Biochemist: Which surface does this antibody Fv cover? Its target is a DUF1450 domain-containing protein from Thermococcus, possibly just one domain of it.

Target sequence: MGKNGCNVFPTAKVCKFCAGERLDDVVSILKRKGYEVSVEGCLGLCAKYDCGNINVIAGKVEISVRNMEELETAVGGGV

Starting Fv: VH: QVQLVQSGAEVKKPGASVKVSCKAFGYDFTRGYIHWVRQAPGQGLEWVGWISMYSGFPNYAQKFQGRVTMTRDTSISTAYMELSRLRSDDTAVYYCARRQPGVTGFSIWGQGTMVTVSS VL: DIQMTQSPSSVSASVGDRVTIACRASESAGYIFNWYQQRPGKAPQLLIYANSKLQSGVPSRFSGSGSGTDFTLTINSLQPEDFATYYCQQRYGNTYTFGGGTKLEIK

Predicted starting complex, target first:
């Protein structure tokens, strides 16, 4: 409960097809960073980036990274 | 030039367990996923499961639930697969494999470990 | 788990021939197909990933296509080193299923 006292959290959307075996770890990272996570089907991101990447939308920001370490770096705090 | 090197061949009796190791060299291992695939003599490829080197959380093919355990030791960049209550039809070459960043398939394979289960 | 039907189980062909290998998944999910080549006594090697993308170092005579539940691997102008066994693979969510394999033999 921060100084805002608000229950509104930014949403992150995760492409389950792109994430594959990494899905649970990706969801865990995003939740720890303060996002409410929505696991989705196709987000259209692998047409733009790479289907082999971790492809997420964190808030309104498209993030496409190659591994979990890059994801942790690319995703700042959600709140 | 990532490399996966597996432990040597094993001969086991029915009812025993076997633990195969897969050591990674080269790129950062701690954030990857190791898959295990087996192949009985003259047969096709069969996916056994994977383990997250990041979290240590495994996922097993339903056929192996209750008999397989996958673990990892990140300090030595090694994944393990243990198969218990061995049967003769578990005789196979067991491979570890991983995906390179940005690749959807298993682009890096270990050399394979022959496990023979015989009385 | 997803069932994969790979056909043919074997094919006999000559150097220079064109060969097509098919896979059909029991369910339309994941949309990610990969193809592997395995030479006798060797580990499999990735040929095609994400349905149609050529893995680094793989000759351009290999191509992948298809969508939904039906996918194909095509080898144009067979070379002597192409006589091997080929496997398709689908990812469904976070699990993987291989096809039964296609043994490509010299005629």
């Amino acid at each position: 409960m921060g100084k805002n006292g608000c229950n509104v959290f930014p949403t992150a959307k995760v492409c389950k097809f792109c994430a594959g075996e990494r899905l649970d770890d990706v969801v865990s990272i995003l939740k720890r960073k303060g996002y409410e996570v929505s696991v989705e089907g196709c987000l259209g991101l692998c047409a733009k980036y790479d289907c082999g990447n971790i492809n997420v939308i964190a808030g309104k920001v498209e993030i496409s990274v190659r591994n979990m370490e890059e994801l942790e770096t690319a995703v700042g705090g959600g709140v | 030039q990532v490399q996966l090197v597996q432990s040597g061949a094993e001969v086991k009796k029915p009812g025993a367990s076997v633990k195969v190791s897969c050591k990674a060299f080269g790129y950062d291992f701690t954030r990857g996923y190791i898959h295990w695939v087996r192949q009985a003599p003259g047969q096709g490829l069969e996916w056994v499961g994977w383990i997250s080197m990041y979290s240590g959380f495994p996922n097993y093919a339903q056929k192996f639930q209750g008999r397989v355990t996958m673990t990892r030791d990140t300090s030595i960049s090694t994944a393990y697969m243990e198969l218990s209550r061995l049967r003769s039809d578990d005789t196979a070459v067991y491979y570890c494999a991983r995906r390179q960043p940005g690749v959807t398939g298993f682009s890096i394979w270990g050399q394979g470990t022959m496990v023979t289960v015989s009385s | 788990d997803i069932q994969m039907t790979q056909s043919p189980s074997s094919v006999s062909a000559s150097v220079g021939d064109r060969v097509t290998i098919a896979c059909r998944a029991s369910e339309s999910a994941g949309y990610i197909f990969n193809w592997y080549q395995q030479r006798p006594g060797k580990a499999p090697q990735l040929l095609i990933y994400a349905n149609s993308k050529l893995q680094s170092g793989v000759p351009s005579r290999f191509s992948g296509s298809g969508s939904g539940t039906d996918f194909t691997l095509t080898i144009n102008s067979l070379q002597p080193e192409d006589f091997a066994t080929y496997y398709c693979q689908q990812r469904y969510g976070n699990t993987y299923t291989f096809g039964g394999g296609t043994k490509l033999e010299i005629k």

Structural biologist: It covers a largely acidic patch of helices and loops, including Glu21, Asp24 and Asp25, the loop around Cys51, and the stretch from Arg66 to Glu72. All structures and outcomes here are computed, with no experimental confirmation. HC and LC mark the binder's heavy and light chains, residues without a prefix are the target's, and numbering is sequential along each chain. Each design builds on the best so far, the template.

Biochemist: Should LC Asn94 to Gln go into affinity maturation?

Structural biologist: Yes, it is predicted to boost binding. In CDR-L3, the asparagine only grazes Gly20 and Glu21. Glutamine rests against Glu21 and hydrogen-bonds to its backbone, probably because the extra methylene brings the amide within reach. This design becomes the template.

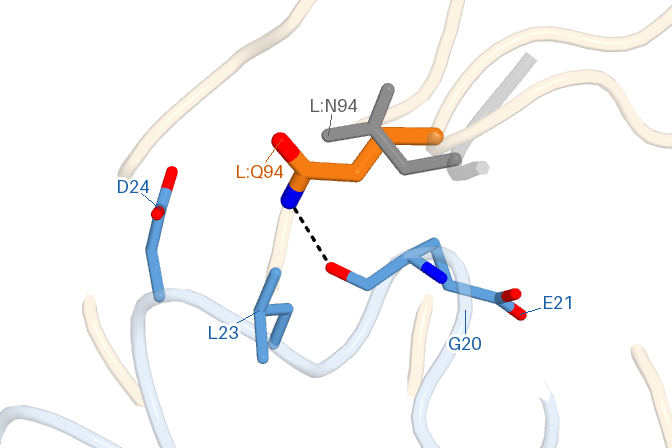
LC Asn94 to Gln, with the old side chain gray, the new one orange, and target Gly20, Glu21, Leu23 and Asp24 blue. Dashes in these pictures mark polar contacts in a single prediction; some don't hold up in repeat predictions, and the text doesn't count them.

Biochemist: If LC Gln94 to Arg were adopted, would it be worth keeping?

Structural biologist: Not especially; predicted binding barely changes. Arginine gives up the Glu21 contacts for a salt bridge with Asp24, while HC Arg31 settles against Glu69. It looks like an even trade, and the template keeps glutamine.

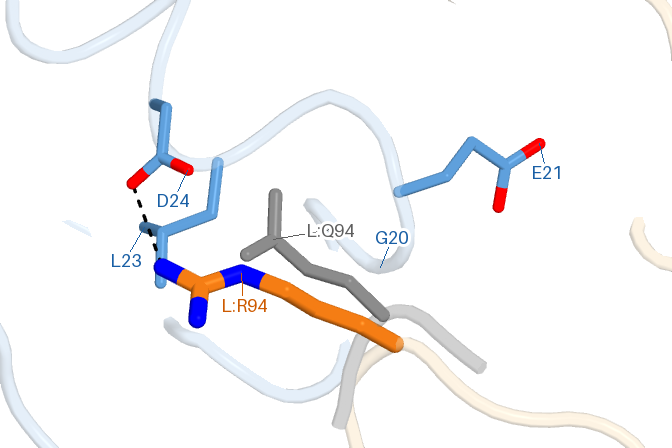
LC Gln94 to Arg, with target Gly20, Glu21, Leu23 and Asp24.

Biochemist: Suppose the template acquires LC Asn51 to Ala and LC Arg91 to Ile. Which way does binding move?

Structural biologist: Sharply downward in the prediction, with no reliable placement of the Fv. LC Asn51 in CDR-L2 has no steady target contact. LC Arg91 in CDR-L3 hydrogen-bonds to the Phe17 backbone, lies against Gly20 and pairs with the charge of Glu21. Isoleucine cannot supply those polar interactions, a plausible cause, though this design doesn't separate the substitutions.

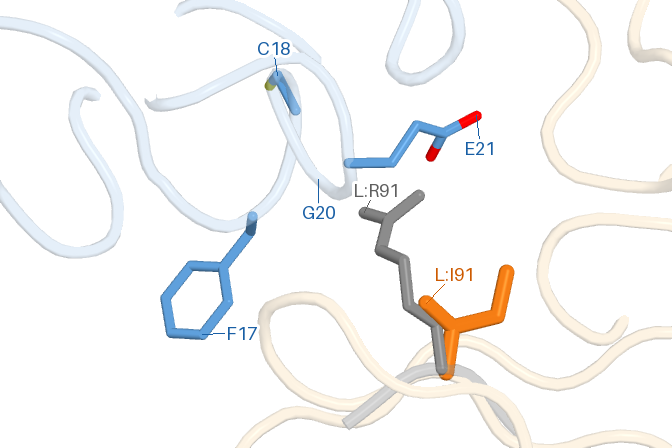
LC Arg91 to Ile, laid onto the template's pose, with target Phe17, Gly20 and Glu21.

Biochemist: How would you classify binding after HC Arg99 to Gln: increased, decreased or unchanged?

Structural biologist: Greatly decreased, as modelled. This CDR-H3 arginine presses against Glu21 and forms a salt bridge with it, despite sitting near the like charge of Arg22. With neutral glutamine, no convincing complex emerges. I infer that the salt bridge outweighs any repulsion.

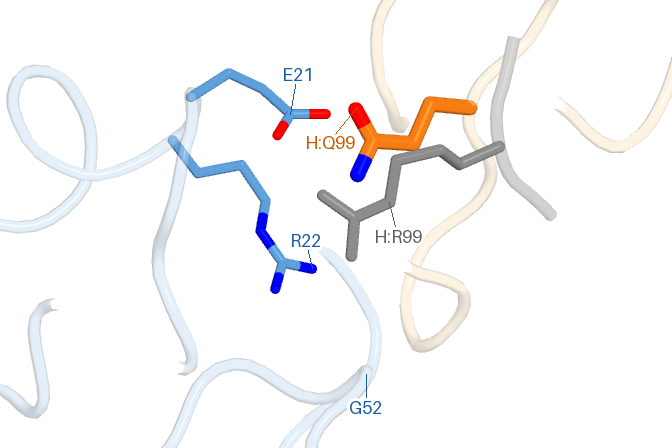
HC Arg99 to Gln, overlaid on the template's pose, with target Glu21, Arg22 and Gly52.

Biochemist: What about HC Arg99 to Gln together with LC Tyr96 to Ile? Worth it?

Structural biologist: Probably not; binding is predicted to fall steeply, and the pose is again uncertain. Besides the arginine, this removes a CDR-L3 tyrosine that touches and hydrogen-bonds to Glu21. The HC substitution is very damaging alone, so I can't tell what the isoleucine does, beyond offering no rescue.

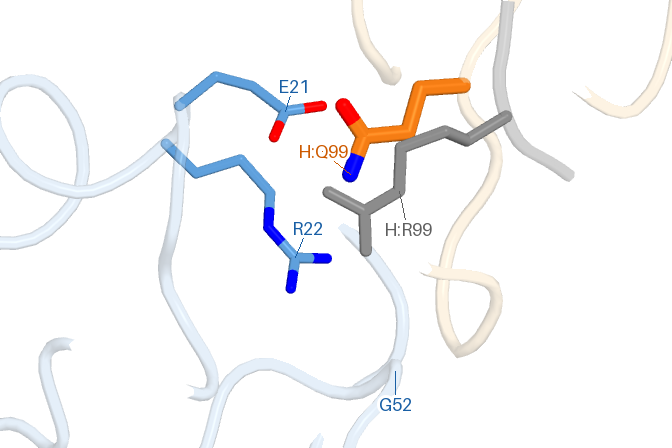
HC Arg99 to Gln in the paired design, on the template's pose, with target Glu21, Arg22 and Gly52.

Biochemist: Does the HC His35 to Asn design lose affinity?

Structural biologist: Yes, a large loss is predicted. The histidine in CDR-H1 sits against Glu21 and hydrogen-bonds to it, whereas asparagine yields no dependable pose. Asparagine can donate hydrogen bonds too, but may be too small to fill the ring's place.

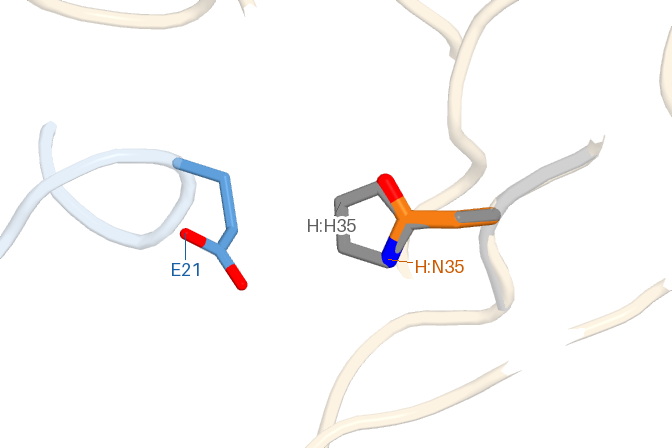
HC His35 to Asn, on the template's pose, with target Glu21.

Biochemist: Does HC Ser52 to His belong in a maturation round?

Structural biologist: No, it badly undermines modelled binding. This CDR-H2 serine hydrogen-bonds to Asp25, as do HC Ser55 and HC Tyr33. With histidine the Fv cannot be placed reliably, perhaps because a ring crowds that cluster of hydroxyls.

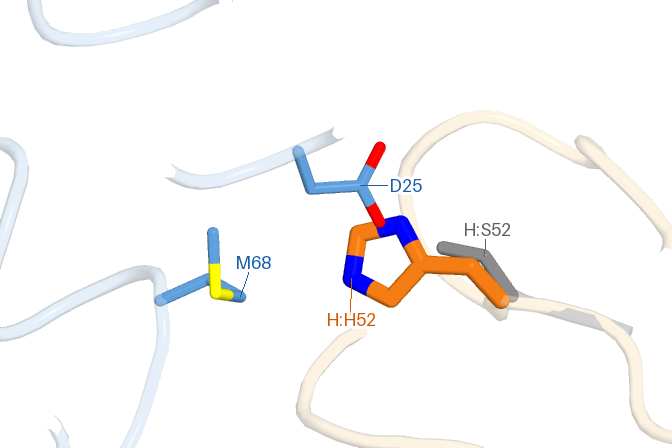
HC Ser52 to His, on the template's pose, with target Asp25 and Met68.

Biochemist: Would LC Arg91 to Glu be worth keeping?

Structural biologist: No, predicted binding declines severely. Arginine's contacts with Phe17, Gly20 and Glu21 give way to an uncertain pose. The glutamate side chain cannot donate the hydrogen bond to the backbone, and it would probably repel Glu21.

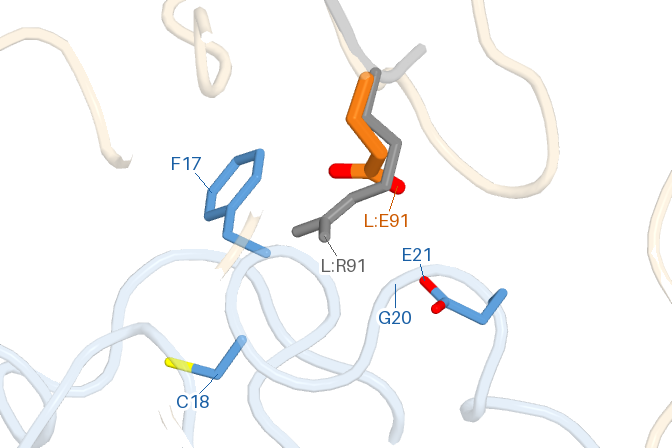
LC Arg91 to Glu, on the template's pose, with target Phe17, Gly20 and Glu21.

Biochemist: Where would binding go with HC Tyr33 to Asp plus LC Arg91 to Leu?

Structural biologist: Far downward, according to the prediction, which finds no trustworthy arrangement. HC Tyr33 in CDR-H1 lies against Glu21 and Arg22 and hydrogen-bonds to Asp25, so aspartate would put a negative charge among acids. Leucine meanwhile removes the polar contacts of LC Arg91. Either or both could be responsible.

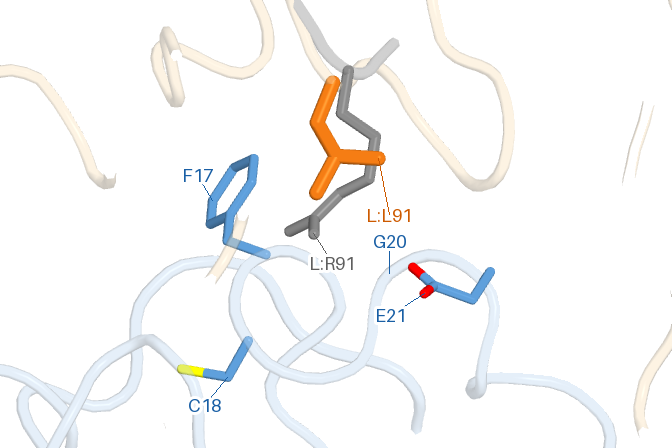
LC Arg91 to Leu, on the template's pose, with target Phe17, Gly20 and Glu21.

Biochemist: Is binding increased, decreased or unchanged by LC Tyr96 to Asn?

Structural biologist: Essentially unchanged, as computed. Tyrosine hydrogen-bonds to Glu21, while asparagine makes no lasting contact. Glu21 also loses its hydrogen bond with HC His35 and its contacts with LC Gln94. New packing may compensate: HC Arg31 against Glu69, HC Tyr33 against Asp25, and LC Tyr92 against Phe17. Still, the contacts don't fully explain this tolerance. The template keeps tyrosine.

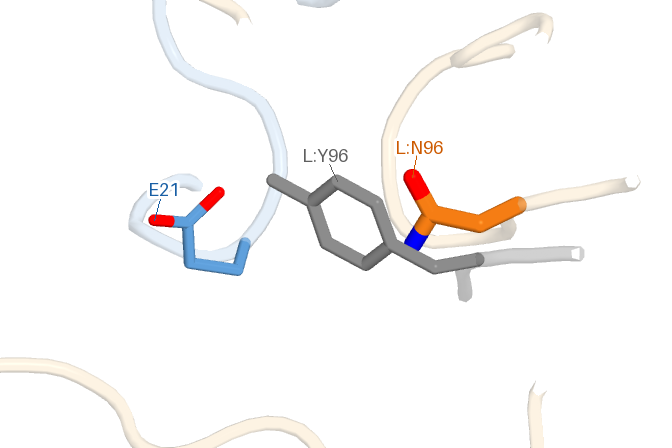
LC Tyr96 to Asn, with target Glu21.

Biochemist: Is HC Tyr33 to Arg with HC Phe57 to Trp worthwhile?

Structural biologist: Probably not; a large fall in binding is predicted, with no well-defined complex. Arginine might seem suited to an acidic patch, but it sacrifices tyrosine's ring against Glu21 and Arg22 and its hydroxyl at Asp25. Tryptophan adds bulk in CDR-H2, where phenylalanine only brushes Asp24. I can't assign the loss to either alone.

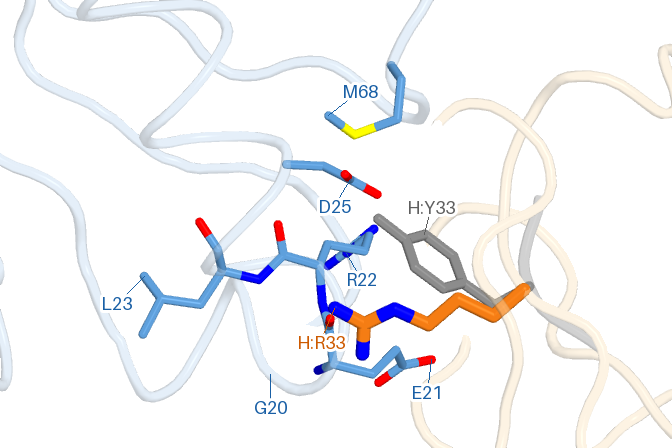
HC Tyr33 to Arg, on the template's pose, with target Glu21, Arg22, Asp25 and Met68.

Biochemist: Does HC Arg31 to Tyr cost affinity?

Structural biologist: No, it gains predicted affinity. The CDR-H1 arginine hardly engages Met68 and Glu69. Tyrosine lies against both and Glu72, and HC Tyr33 now meets Met68 too. A broad ring apparently suits this helical surface better than a flexible charged chain. The new template carries this substitution along with LC Gln94.

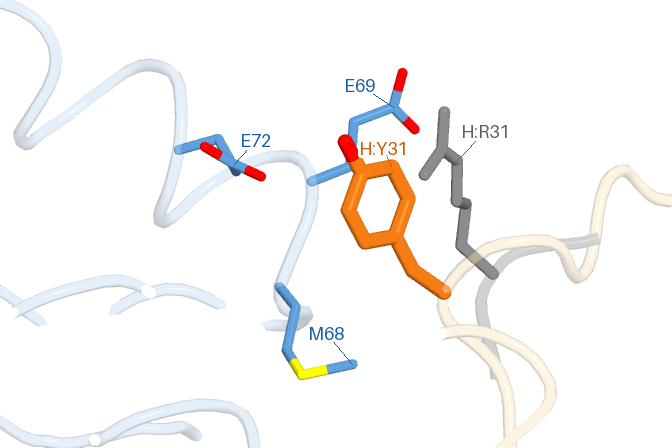
HC Arg31 to Tyr, with target Met68, Glu69 and Glu72.

Biochemist: Should maturation include LC Ile32 to Arg?

Structural biologist: No, it is expected to weaken binding greatly. The CDR-L1 isoleucine makes a nonpolar contact with Cys51, and arginine leaves no credible pose. A long, charged side chain probably fits that spot poorly.

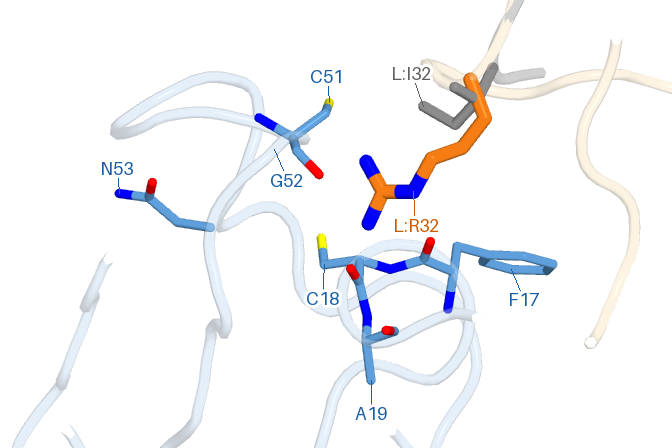
LC Ile32 to Arg, on the template's pose, with target Phe17, Cys18, Cys51 and Gly52.

Biochemist: If we reverted LC Gln94 to Asn, would that be worth keeping?

Structural biologist: No, modelled binding declines a great deal. Glutamine fits against Gly20 and Glu21, which asparagine scarcely reaches. Packing also disappears between HC Tyr33 and Met68 and between LC Tyr96 and Glu21, although LC Arg91 regains a Glu21 salt bridge absent from this template. Since glutamine and arginine fare alike, length seems to matter here.

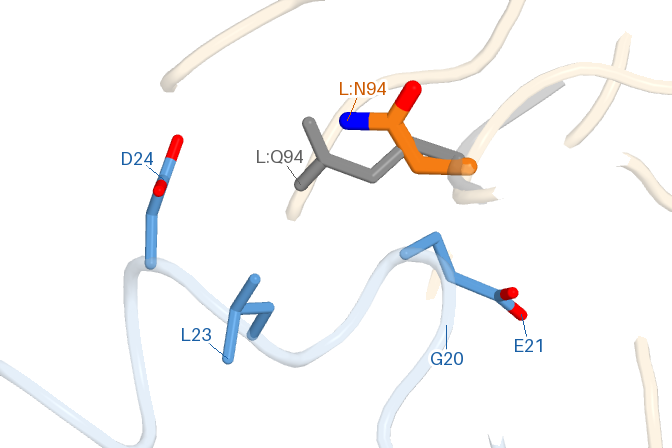
LC Gln94 to Asn, with target Gly20, Glu21, Leu23 and Asp24.

Biochemist: If the template takes on HC Thr104 to Pro, which way does binding move?

Structural biologist: Probably nowhere; the prediction stays about flat. This CDR-H3 threonine skims Cys51 and Gly52, while proline rests against Gly52. HC Arg99 adds a hydrogen bond to the Gly52 backbone, and LC Arg91 a salt bridge with Glu21. The contacts don't explain the lack of a gain, and threonine stays.

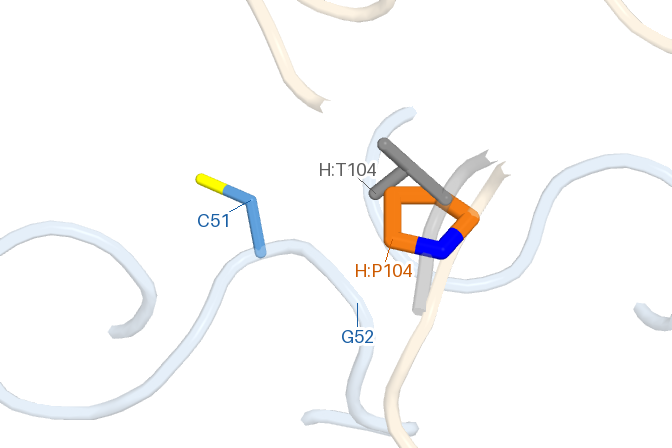
HC Thr104 to Pro, with target Cys51 and Gly52.

Biochemist: How do you classify binding with LC Arg91 to Ile alone?

Structural biologist: Decreased, in the prediction. Arginine holds the Phe17 backbone and touches Gly20, whereas isoleucine has no stable contact. HC His35 also loses its hydrogen bond to Glu21, though LC Gln94 gains one to Asp24. The loss is milder than when LC Asn51 to Ala accompanies it, but the template differs too, so I can't blame the alanine.

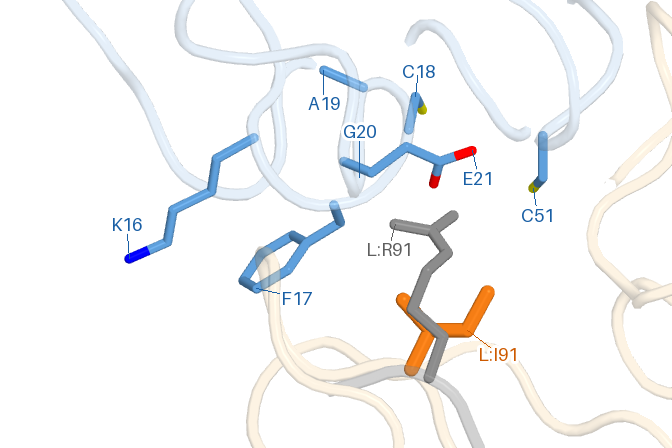
LC Arg91 to Ile, with target Phe17, Gly20, Glu21 and Cys51.

Biochemist: And HC Phe57 to Lys with HC Pro101 to Asp? Worth it?

Structural biologist: Probably, yes. A gain in binding is predicted. HC Phe57 has no persistent contact in this template, while lysine forms a salt bridge with Asp24. In CDR-H3, proline simply leans on Arg66. Aspartate keeps that contact, hydrogen-bonds to Arg66 through its own backbone, and both touches and hydrogen-bonds to Asn67. Elsewhere, HC Thr104 closes against Cys51 and HC Tyr54 leaves Ile29. Either substitution could supply the gain, and both enter the template.

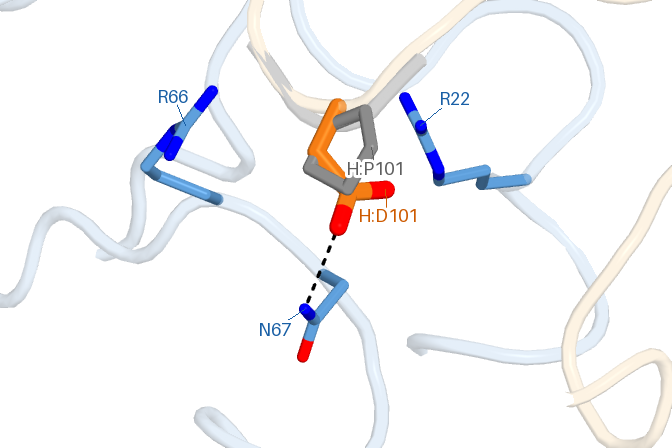
HC Pro101 to Asp, with target Arg22, Arg66 and Asn67.

Biochemist: Which design is best overall?

Structural biologist: That one, combining LC Asn94 to Gln, HC Arg31 to Tyr, HC Phe57 to Lys and HC Pro101 to Asp. Its predicted binding is far better than the starting Fv's, and its interface is modelled with confidence.

Final Fv: VH: QVQLVQSGAEVKKPGASVKVSCKAFGYDFTYGYIHWVRQAPGQGLEWVGWISMYSGKPNYAQKFQGRVTMTRDTSISTAYMELSRLRSDDTAVYYCARRQDGVTGFSIWGQGTMVTVSS VL: DIQMTQSPSSVSASVGDRVTIACRASESAGYIFNWYQQRPGKAPQLLIYANSKLQSGVPSRFSGSGSGTDFTLTINSLQPEDFATYYCQQRYGQTYTFGGGTKLEIK

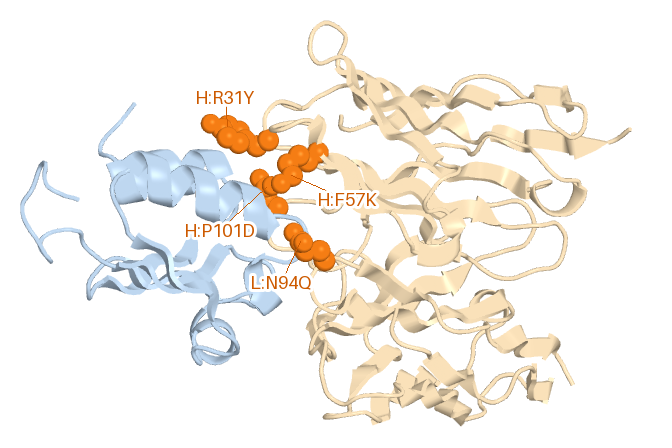
The whole final complex, with the target pale blue, the binder pale orange, and side chains that differ from the start as orange spheres.

Biochemist: So what does this target want from a binder?

Structural biologist: The predictions favor surrounding Glu21 with positive charges and rings: HC Arg99, LC Arg91 and HC His35, supported by HC Tyr33 and the unvaried HC Trp50. Asp25 takes hydroxyls from HC Tyr33, HC Ser52 and HC Ser55. LC position 94 prefers a long polar side chain, LC position 32 a nonpolar one against Cys51, and HC position 31 a tyrosine against the Met68 helix. HC Lys57 and HC Asp101 are favored as a pair, reaching Asp24, Arg66 and Asn67.

There is some latitude for asparagine at LC position 96 and proline at HC position 104. The predictions argue against removing either arginine's charge near Glu21, shortening HC His35 or LC Gln94, adding bulk at HC Ser52, or putting arginine in place of LC Ile32.